Q: What is the target?

A: A copper chaperone from Nitrosomonas, possibly just one domain of it. The binder is an antibody Fv.

Q: Where is the site?

A: On a mostly helical face of the target, extending to nearby loop and strand residues. Every structure and binding outcome here is predicted, and none is measured.

Q: The target sequence is: MIQTTLIKIGGMTCMGCVKSIQTILDGTSGINQVEISLDQALATIQHDPAIVDVDQLKAIIEDTGFEIINE

The starting design is: VH: EVQLVESGGGLVQPGGSLRLSCAASGYTRGSPRINWVRQAPGKGLEWVGRIRLKSGRTQYSGKFKGRFTISADTSKNTAYLQMNSLRAEDTAVYYCARLPGPMAGEEDVWGQGTLVTVSS VL: DIQMTQSPSSLSASVGDRVTITCRSSQSNYDSNIGYFREWYQQKPGKAPKLLIYKASTLYSGVPSRFSGSGSGTDFTLTISSLQPEDFATYYCFQNGYTSATFGQGTKVEIK

Structure prediction before any mutation:
Amino acid sequence: MIQTTLIKIGGMTCMGCVKSIQTILDGTSGINQVEISLDQALATIQHDPAIVDVDQLKAIIEDTGFEIINE
Amino acid sequence: EVQLVESGGGLVQPGGSLRLSCAASGYTRGSPRINWVRQAPGKGLEWVGRIRLKSGRTQYSGKFKGRFTISADTSKNTAYLQMNSLRAEDTAVYYCARLPGPMAGEEDVWGQGTLVTVSS
Amino acid sequence: DIQMTQSPSSLSASVGDRVTITCRSSQSNYDSNIGYFREWYQQKPGKAPKLLIYKASTLYSGVPSRFSGSGSGTDFTLTISSLQPEDFATYYCFQNGYTSATFGQGTKVEIK
């Protein structure tokens, strides 16, 4: 079952940051689509939660050096 | 300089419980991950799981999920491995380690290991 | 779960020999910024492991240039170009991905 999850990301201040997060998430099994908005500080992620759940998505983003906010 | 020190190992009877600690020092930025790795006498390395110290988010090897729980106390910069329902096959040296992450600049740092012996 | 299988499980070699250890994984994992999430560790008895190679082919700081890593997809290789006395140890491949991590079973390199 495919789910769309919105994650607010702290510390994302440039397009290099957006590209880094996008590339890592695009490489992650269970993710169908990722959109990153620098202006909204927001990742919109379409994924299969049976393969990669919301906590795992947040952990992946944290591992790139950014914080999860408004959780 | 990053340092990791394990503690809490010892002798425990089958069915018992034990909590190991991994005190981290020397790093103050990023979102450090602490991995737990064990090695039974004469055997290979086994990854148990890991935790991100600041958020508490964990991942586990499927082999250990349910009996072993990883937690952290961010104020003490310390990770814990809670082991329940221990069996003889859980006898091993338990390491905590900071392994390279997706971002450049993480170091390969291992603690000295702490021995857990499960024996009647 | 990604499974990691090393070959051989053990080998005997002499100082000066070229040694090759292979590691096969059940899945590929790749990131265009990080590369392949494949690492090689060396462990001597009674000691914690030490990192040799990360990102499949990148030499860790302080590791001698006789160590090299190669491979792609699911097949990876550690090579020691000229075995030295201090290289008799057990070697582990390791996948260190975003959602899981797995060691290979190890390869013991012994003196002939």
């Amino acid at each position: 079952m495919i789910q769309t999850t919105l994650i607010k990301i702290g510390g994302m201040t440039c397009m290099g940051c957006v590209k880094s997060i996008q590339t890592i998430l695009d490489g992650t099994s269970g993710i169908n689509q990722v959109e990153i908005s620098l202006d909204q500080a927001l990742a919109t992620i379409q994924h299969d939660p049976a393969i990669v759940d919301v906590d795992q998505l947040k952990a992946i983003i944290e591992d790139t050096g950014f914080e999860i906010i408004n959780e | 300089e990053v340092q990791l020190v394990e503690s809490g190992g010892g002798l425990v009877q089958p069915g018992g419980s034990l909590r190991l600690s991994c005190a981290a020092s020397g790093y103050t930025r990023g979102s450090p991950r602490i991995n737990w790795v064990r090695q039974a006498p004469g055997k290979g390395l086994e990854w148990v799981g890991r935790i991100r110290l600041k958020s508490g988010r964990t991942q586990y090897s499927g082999k250990f999920k349910g009996r072993f729980t990883i937690s952290a106390d961010t104020s003490k910069n310390t990770a814990y491995l809670q082991m329940n329902s221990l069996r003889a096959e859980d006898t091993a040296v338990y390491y905590c380690a900071r392994l390279p992450g997706p971002m450049a600049g993480e170091e390969d740092v291992w603690g000295q290991g702490t021995l857990v012996t499960v024996s009647s | 779960d990604i499974q990691m299988t090393q070959s051989p499980s053990s080998l005997s070699a002499s100082v000066g020999d070229r040694v090759t250890i292979t590691c096969r994984s059940s899945q590929s994992n790749y990131d265009s910024n990080i590369g392949y999430f494949r690492e090689w560790y060396q462990q001597k008895p009674g000691k914690a492991p030490k990192l040799l190679i990360y990102k499949a082919s990148t030499l860790y700081s302080g590791v001698p240039s006789r160590f090299s890593g190669s491979g792609s997809g699911t097949d990876f290789t550690l090579t020691i170009s000229s075995l030295q006395p201090e290289d008799f140890a057990t070697y582990y491949c390791f996948q260190n991905g975003y959602t899981s991590a797995t060691f290979g079973q190890g390869t013991k390199v012994e003196i002939k």

How are residues identified?

A: Numbering is sequential along each chain, not an antibody scheme. Binder residues carry VH or VL, and the rest belong to the target.

Q: Does VH p.Ala104Leu + VL p.Ser32His weaken or strengthen binding?

A: It is predicted to strengthen it, and becomes the running best. In CDR-H3, VH Leu104 grazes Asp63, where alanine has no steady contact. In CDR-L1, VL His32 rests against Gly27, whereas serine only brushes Thr23. The larger side chains may fill gaps, but neither can be credited separately.

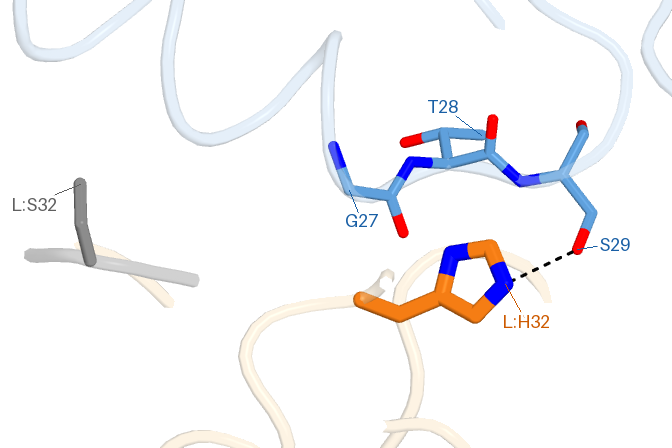
VL p.Ser32His near Gly27, Thr28 and Ser29, with the old side chain overlaid in gray, the new one in orange and target residues in blue. In every panel, a dashed line is a polar contact in that particular model; a bond that most other predictions lack is treated as absent in the text.

Q: Is the VH p.Arg52Tyr + VH p.Gly101Arg variant a better binder than the running best?

A: No, it is predicted to be far poorer. In CDR-H2, VH Arg52 lies against Ala59 and forms a salt bridge with Asp63. Tyrosine keeps the packing but offers Asp63 only a neutral hydrogen bond. VH Arg101 reaches Asp63 and the Glu62 backbone, which glycine does not, while VH Arg57 loses its bridge to Glu71. The charge pairing seems disrupted.

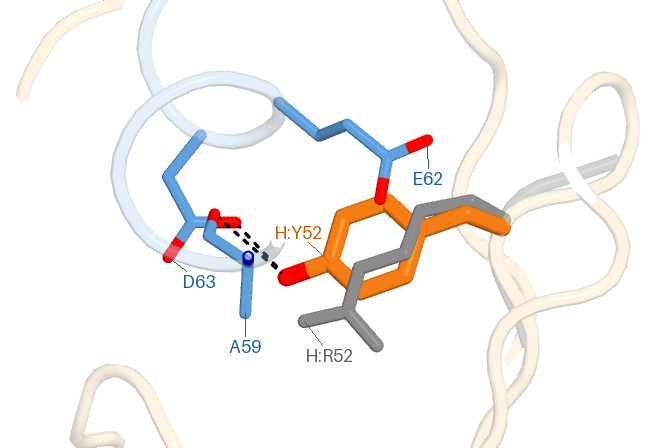
VH p.Arg52Tyr beside Ala59, Glu62 and Asp63.

Q: What does VH p.Arg33Ile + VH p.Thr58Asp do to affinity?

A: It sharply reduces predicted affinity, and the binder has no reliable placement. Isoleucine cannot replace the salt bridge from VH Arg33, in CDR-H1, to Asp63. VH Thr58 only skims Gln56, but aspartate there adds negative charge near an acidic surface. Either could be responsible.

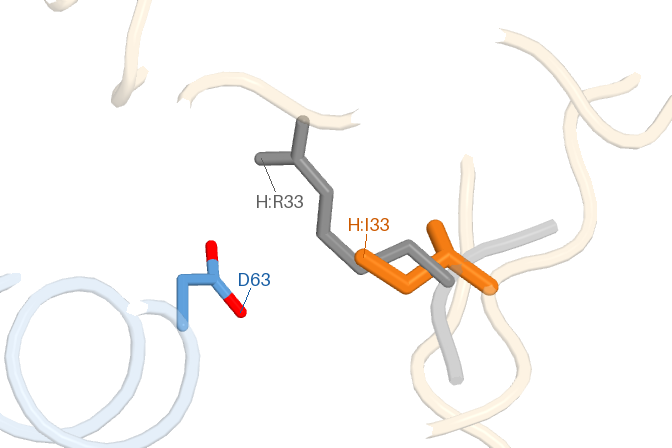
VH p.Arg33Ile with Asp63.

Q: What is the net effect of VH p.Arg57Tyr + VL p.Tyr98Glu?

A: A large predicted loss in binding, with no dependable docked structure. VH Arg57 pairs with Asp55, Glu62 and Glu71, which tyrosine has no charge to do. VL Tyr98, in CDR-L3, covers Ile24, Thr28 and Ile60, a largely nonpolar patch that probably suits glutamate poorly.

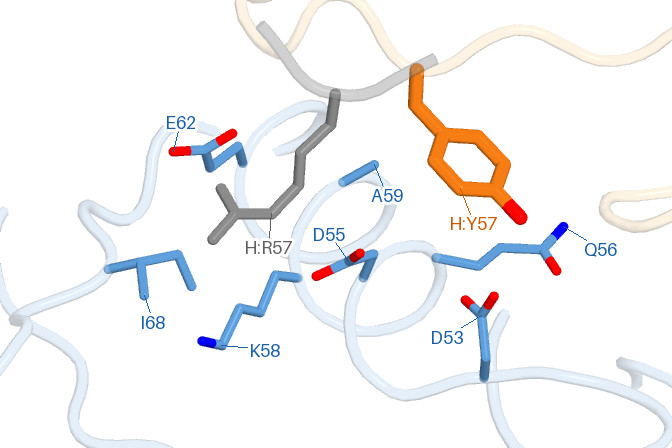
VH p.Arg57Tyr near Asp55, Lys58, Ala59 and Glu62.

Q: Does VH p.Arg52Val + VL p.Tyr98Phe strengthen binding or weaken it?

A: It weakens predicted binding greatly, leaving the docking uncertain. Valine has neither the reach nor the charge of VH Arg52 for Asp63. Phenylalanine preserves the ring that meets Ile24 and Ile60, so the lost arginine is the likelier cause, though the pair cannot prove it.

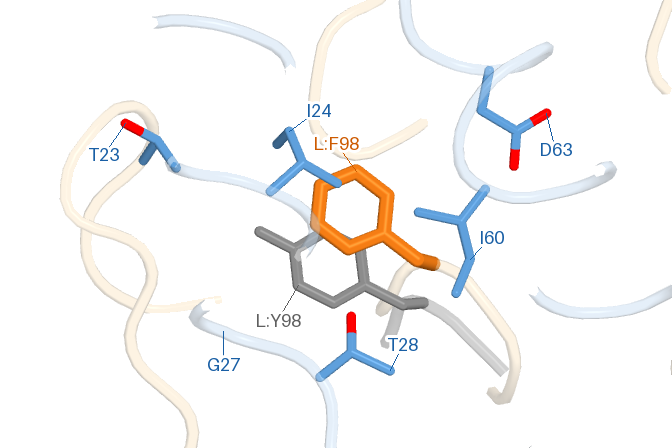
VL p.Tyr98Phe, overlaid on the earlier pose, near Ile24, Thr28 and Ile60.

Q: Does VH p.Arg52Tyr + VL p.His32Asn make a better binder?

A: No, a far poorer one by prediction, without a trustworthy pose. The VH Arg52 bridge to Asp63 is removed again, along with the VL His32 ring beside Gly27. Replacing VH Arg52 now accompanies large losses with different partner mutations, suggesting that its charge matters.

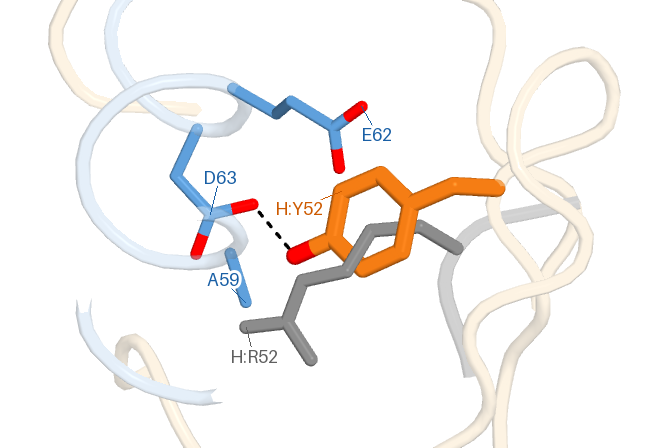
VH p.Arg52Tyr near Ala59, Glu62 and Asp63.

Q: What does VH p.Gly101Arg alone do to affinity?

A: It raises predicted affinity and is carried forward. Glycine has no steady contact, whereas arginine lies against Asp63 and forms a salt bridge with it. The pose shifts: VL His32 moves from Gly27 to Thr23, VL Thr99 meets Ile60, and VH Met103 leaves Thr64. This variant differs from the earlier one carrying VH Arg101 only in retaining VH Arg52, which points to VH p.Arg52Tyr as the cause of that loss.

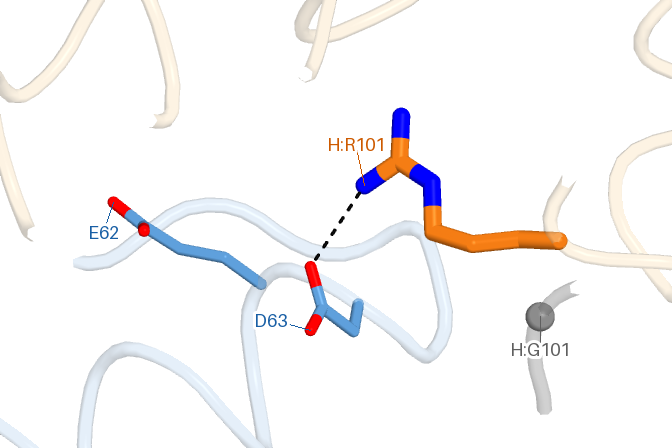
VH p.Gly101Arg beside Glu62 and Asp63.

Q: What is the net effect of VL p.Asp31Tyr + VL p.Phe37Asn?

A: A predicted gain in binding, making this the running best. Neither original CDR-L1 residue touches the target steadily. VL Tyr31 now lies across Thr23, Ile24 and Gly27, and VL Ile34 settles against Ser20 and Ile24. Covering this uncharged helix surface plausibly helps. VL Asn37 makes no lasting contact, but an indirect contribution remains possible.

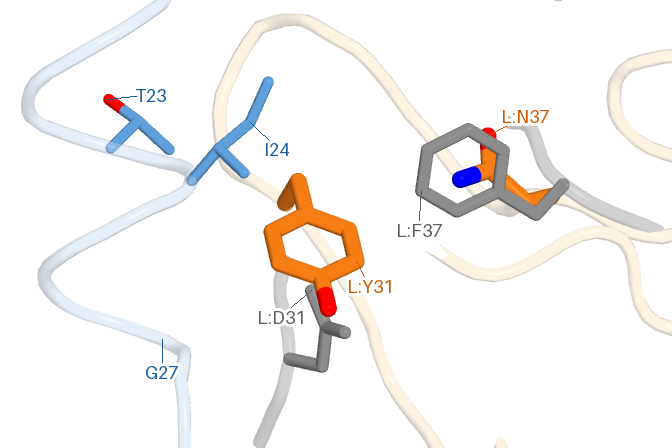
VL p.Asp31Tyr + VL p.Phe37Asn, with Thr23, Ile24 and Gly27.

Q: Does VH p.Ser55Leu weaken or strengthen binding?

A: It is predicted to weaken it severely, and no convincing pose emerges. VH Ser55, in CDR-H2, hydrogen-bonds to Glu62. Leucine cannot make that side-chain bond, and probably crowds the carboxylate with nonpolar bulk.

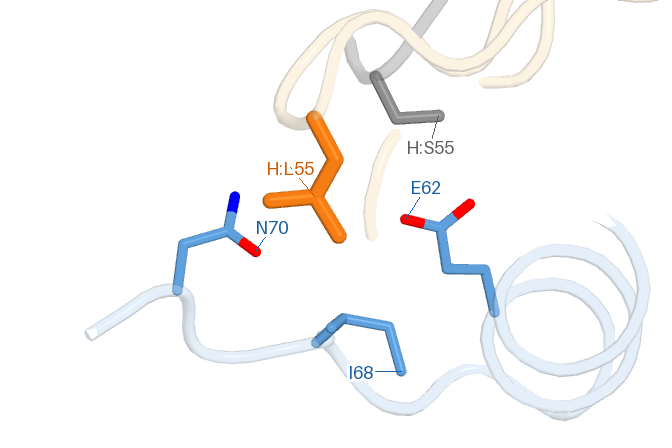
VH p.Ser55Leu near Glu62, Ile68 and Asn70.

Q: Is VH p.Leu104Ala + VL p.Tyr98Phe better than the running best?

A: No, it is a poorer binder in the prediction. VH Leu104 sits against Gly65 in the running best, and alanine gives up that contact. VL Phe98 still covers Ile24 and Ile60, but VH Arg101 loses its bridge to Asp63. Shortening the leucine may loosen CDR-H3, although the missing tyrosine hydroxyl could also matter.

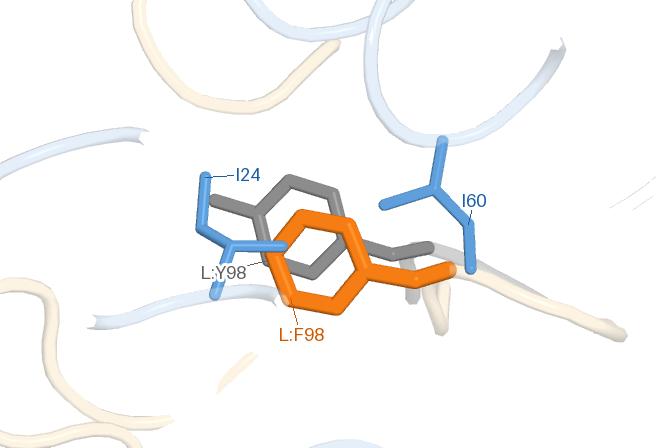
VL p.Tyr98Phe beside Ile24 and Ile60.

Q: What does VH p.Ser55Tyr do to affinity?

A: It reduces predicted affinity steeply. Despite its hydroxyl, tyrosine loses serine's hydrogen bond and only brushes Glu62, Glu67 and Ile68. VH Arg101 also lets go of Asp63. Together with the leucine result, this suggests the position needs to be small as well as polar.

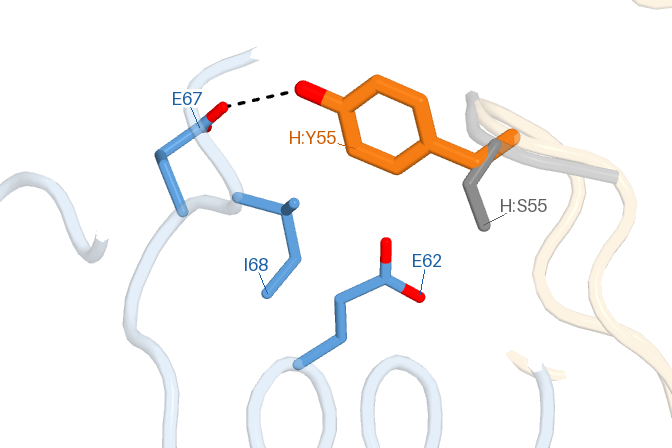
VH p.Ser55Tyr near Glu62, Glu67 and Ile68.

Q: What is the net effect of VH p.Gln59His?

A: A predicted loss in binding. VH Gln59, in CDR-H2, rests on Gln56 and hydrogen-bonds to it, while histidine bonds to Asp55 instead. VH Arg52 gains a bridge to Glu62, but VL Ile34 leaves Ser20, VL Tyr98 leaves Ile24 and VL Thr99 leaves Ile60. The new polar contacts apparently do not repay that packing.

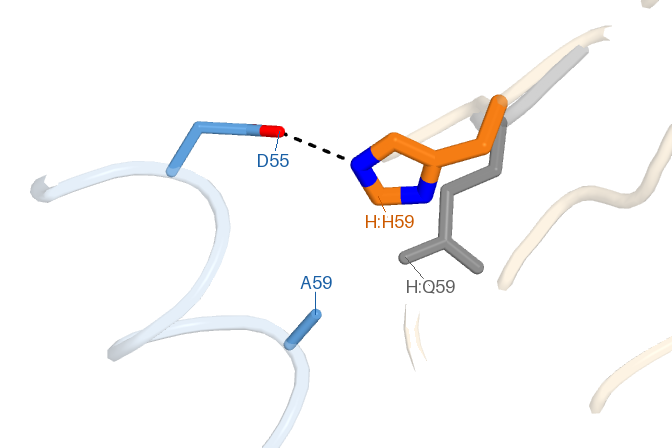
VH p.Gln59His near Asp55 and Ala59.

Q: Does VH p.Arg101Lys + VL p.Tyr98Ser strengthen or weaken binding?

A: It weakens it greatly, by prediction. VH Lys101 touches Asp63 without arginine's salt bridge, despite having the same charge. VL Ser98 keeps Ile60 and hydrogen-bonds to Asp63, but gives up Ile24, as does VL Ile34. Both the charge pairing and the nonpolar cover suffer, so the blame cannot be divided.

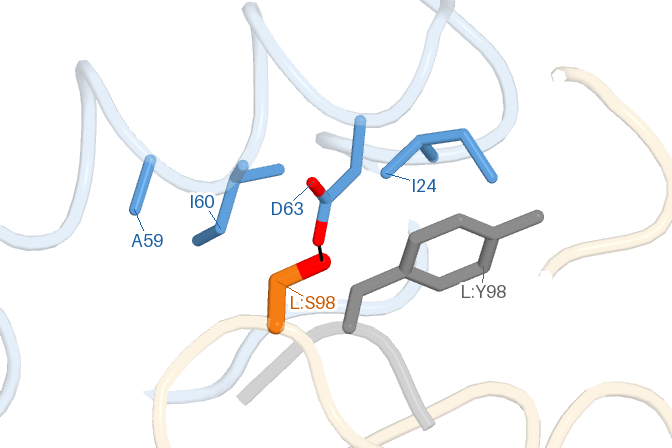
VL p.Tyr98Ser near Ile24, Ala59, Ile60 and Asp63.

Q: Is the VH p.Arg33Leu + VL p.Ile34His variant a better binder?

A: No, it is predicted to be much poorer. VH Leu33 hardly reaches Asp63, and the salt bridge is gone. VL Ile34 spans Ser20, Thr23 and Ile24, of which the more polar histidine retains only Ile24. As with isoleucine, a nonpolar residue seems a poor substitute for VH Arg33, though neither is tested alone.

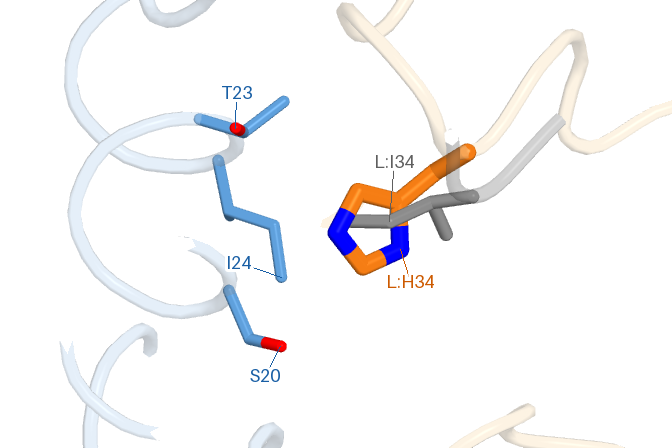
VL p.Ile34His near Ser20, Thr23 and Ile24.

Q: What does VH p.Ser55Gly + VL p.Thr99Val do to affinity?

A: It cuts predicted affinity heavily. VH Gly55 loses the hydrogen bond to Glu62, while VL Val99, in CDR-L3, meets Ile60 just as threonine does. Small size alone is probably insufficient at VH position 55, although valine may share the blame.

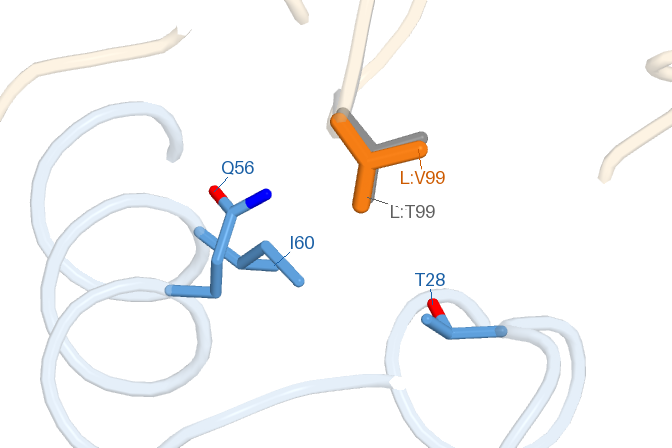
VL p.Thr99Val near Thr28, Gln56 and Ile60.

Q: What is the net effect of VH p.Arg57Lys + VH p.Arg101Asn?

A: A large predicted loss, with no credible docking. VH Asn101 lacks the charge to bridge to Asp63. VH Lys57 stays positive, but may not span Asp55, Glu62 and Glu71 as arginine's broad guanidinium group does. The effects cannot be separated.

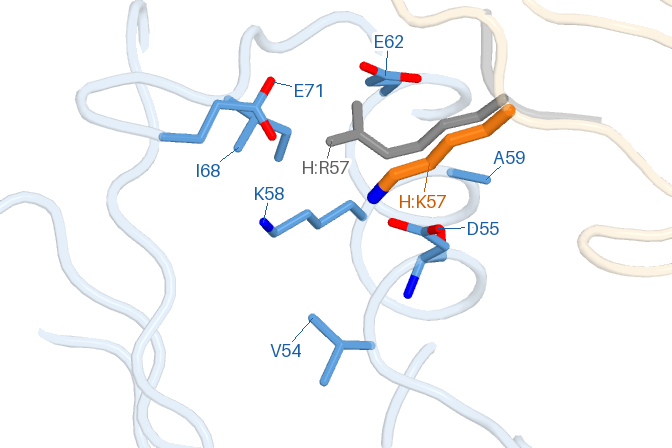
VH p.Arg57Lys, overlaid on the earlier pose, near Asp55, Lys58, Glu62 and Glu71.

Q: Which design is best overall?

A: The one carrying VH p.Gly101Arg + VH p.Ala104Leu + VL p.Asp31Tyr + VL p.Ser32His + VL p.Phe37Asn. It is predicted to bind far better than the starting design, with a confidently modelled interface.

Its sequence is: VH: EVQLVESGGGLVQPGGSLRLSCAASGYTRGSPRINWVRQAPGKGLEWVGRIRLKSGRTQYSGKFKGRFTISADTSKNTAYLQMNSLRAEDTAVYYCARLPRPMLGEEDVWGQGTLVTVSS VL: DIQMTQSPSSLSASVGDRVTITCRSSQSNYYHNIGYNREWYQQKPGKAPKLLIYKASTLYSGVPSRFSGSGSGTDFTLTISSLQPEDFATYYCFQNGYTSATFGQGTKVEIK

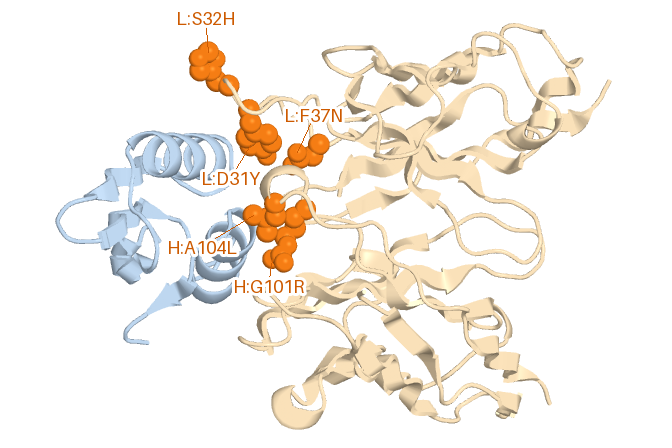
The whole final complex, with the target in pale blue, the binder in pale orange and side chains that differ from the start as orange spheres.

Q: What does this target want from a binder?

A: The predictions favor positive charge from VH against the acidic residues. VH Arg33, VH Arg52 and VH Arg101 converge on Asp63, and VH Arg57 pairs with Asp55, Glu62 and Glu71 despite nearby Lys58. VH Lys54 bridges to Glu67, though it is never varied. Precise hydrogen bonds are favored too, from small, polar VH Ser55 to Glu62 and from VH Gln59 to Gln56.

On the uncharged surface, they favor aromatic and aliphatic cover: VL Tyr31 and VL Ile34 along the helix from Ser20 to Gly27, VL Tyr98 over Ile24 and Ile60, and VL Thr99 against Ile60. VH Met103 and VH Leu104 cover Thr64 and Gly65.

They disfavor replacing the arginines, even with lysine, adding bulk or removing the hydroxyl at VH position 55, and putting small or polar side chains in place of those covering Ile24. Much of this rests on paired mutations, so the best-isolated preferences are for VH Arg52, VH Ser55, VH Gln59 and VH Arg101.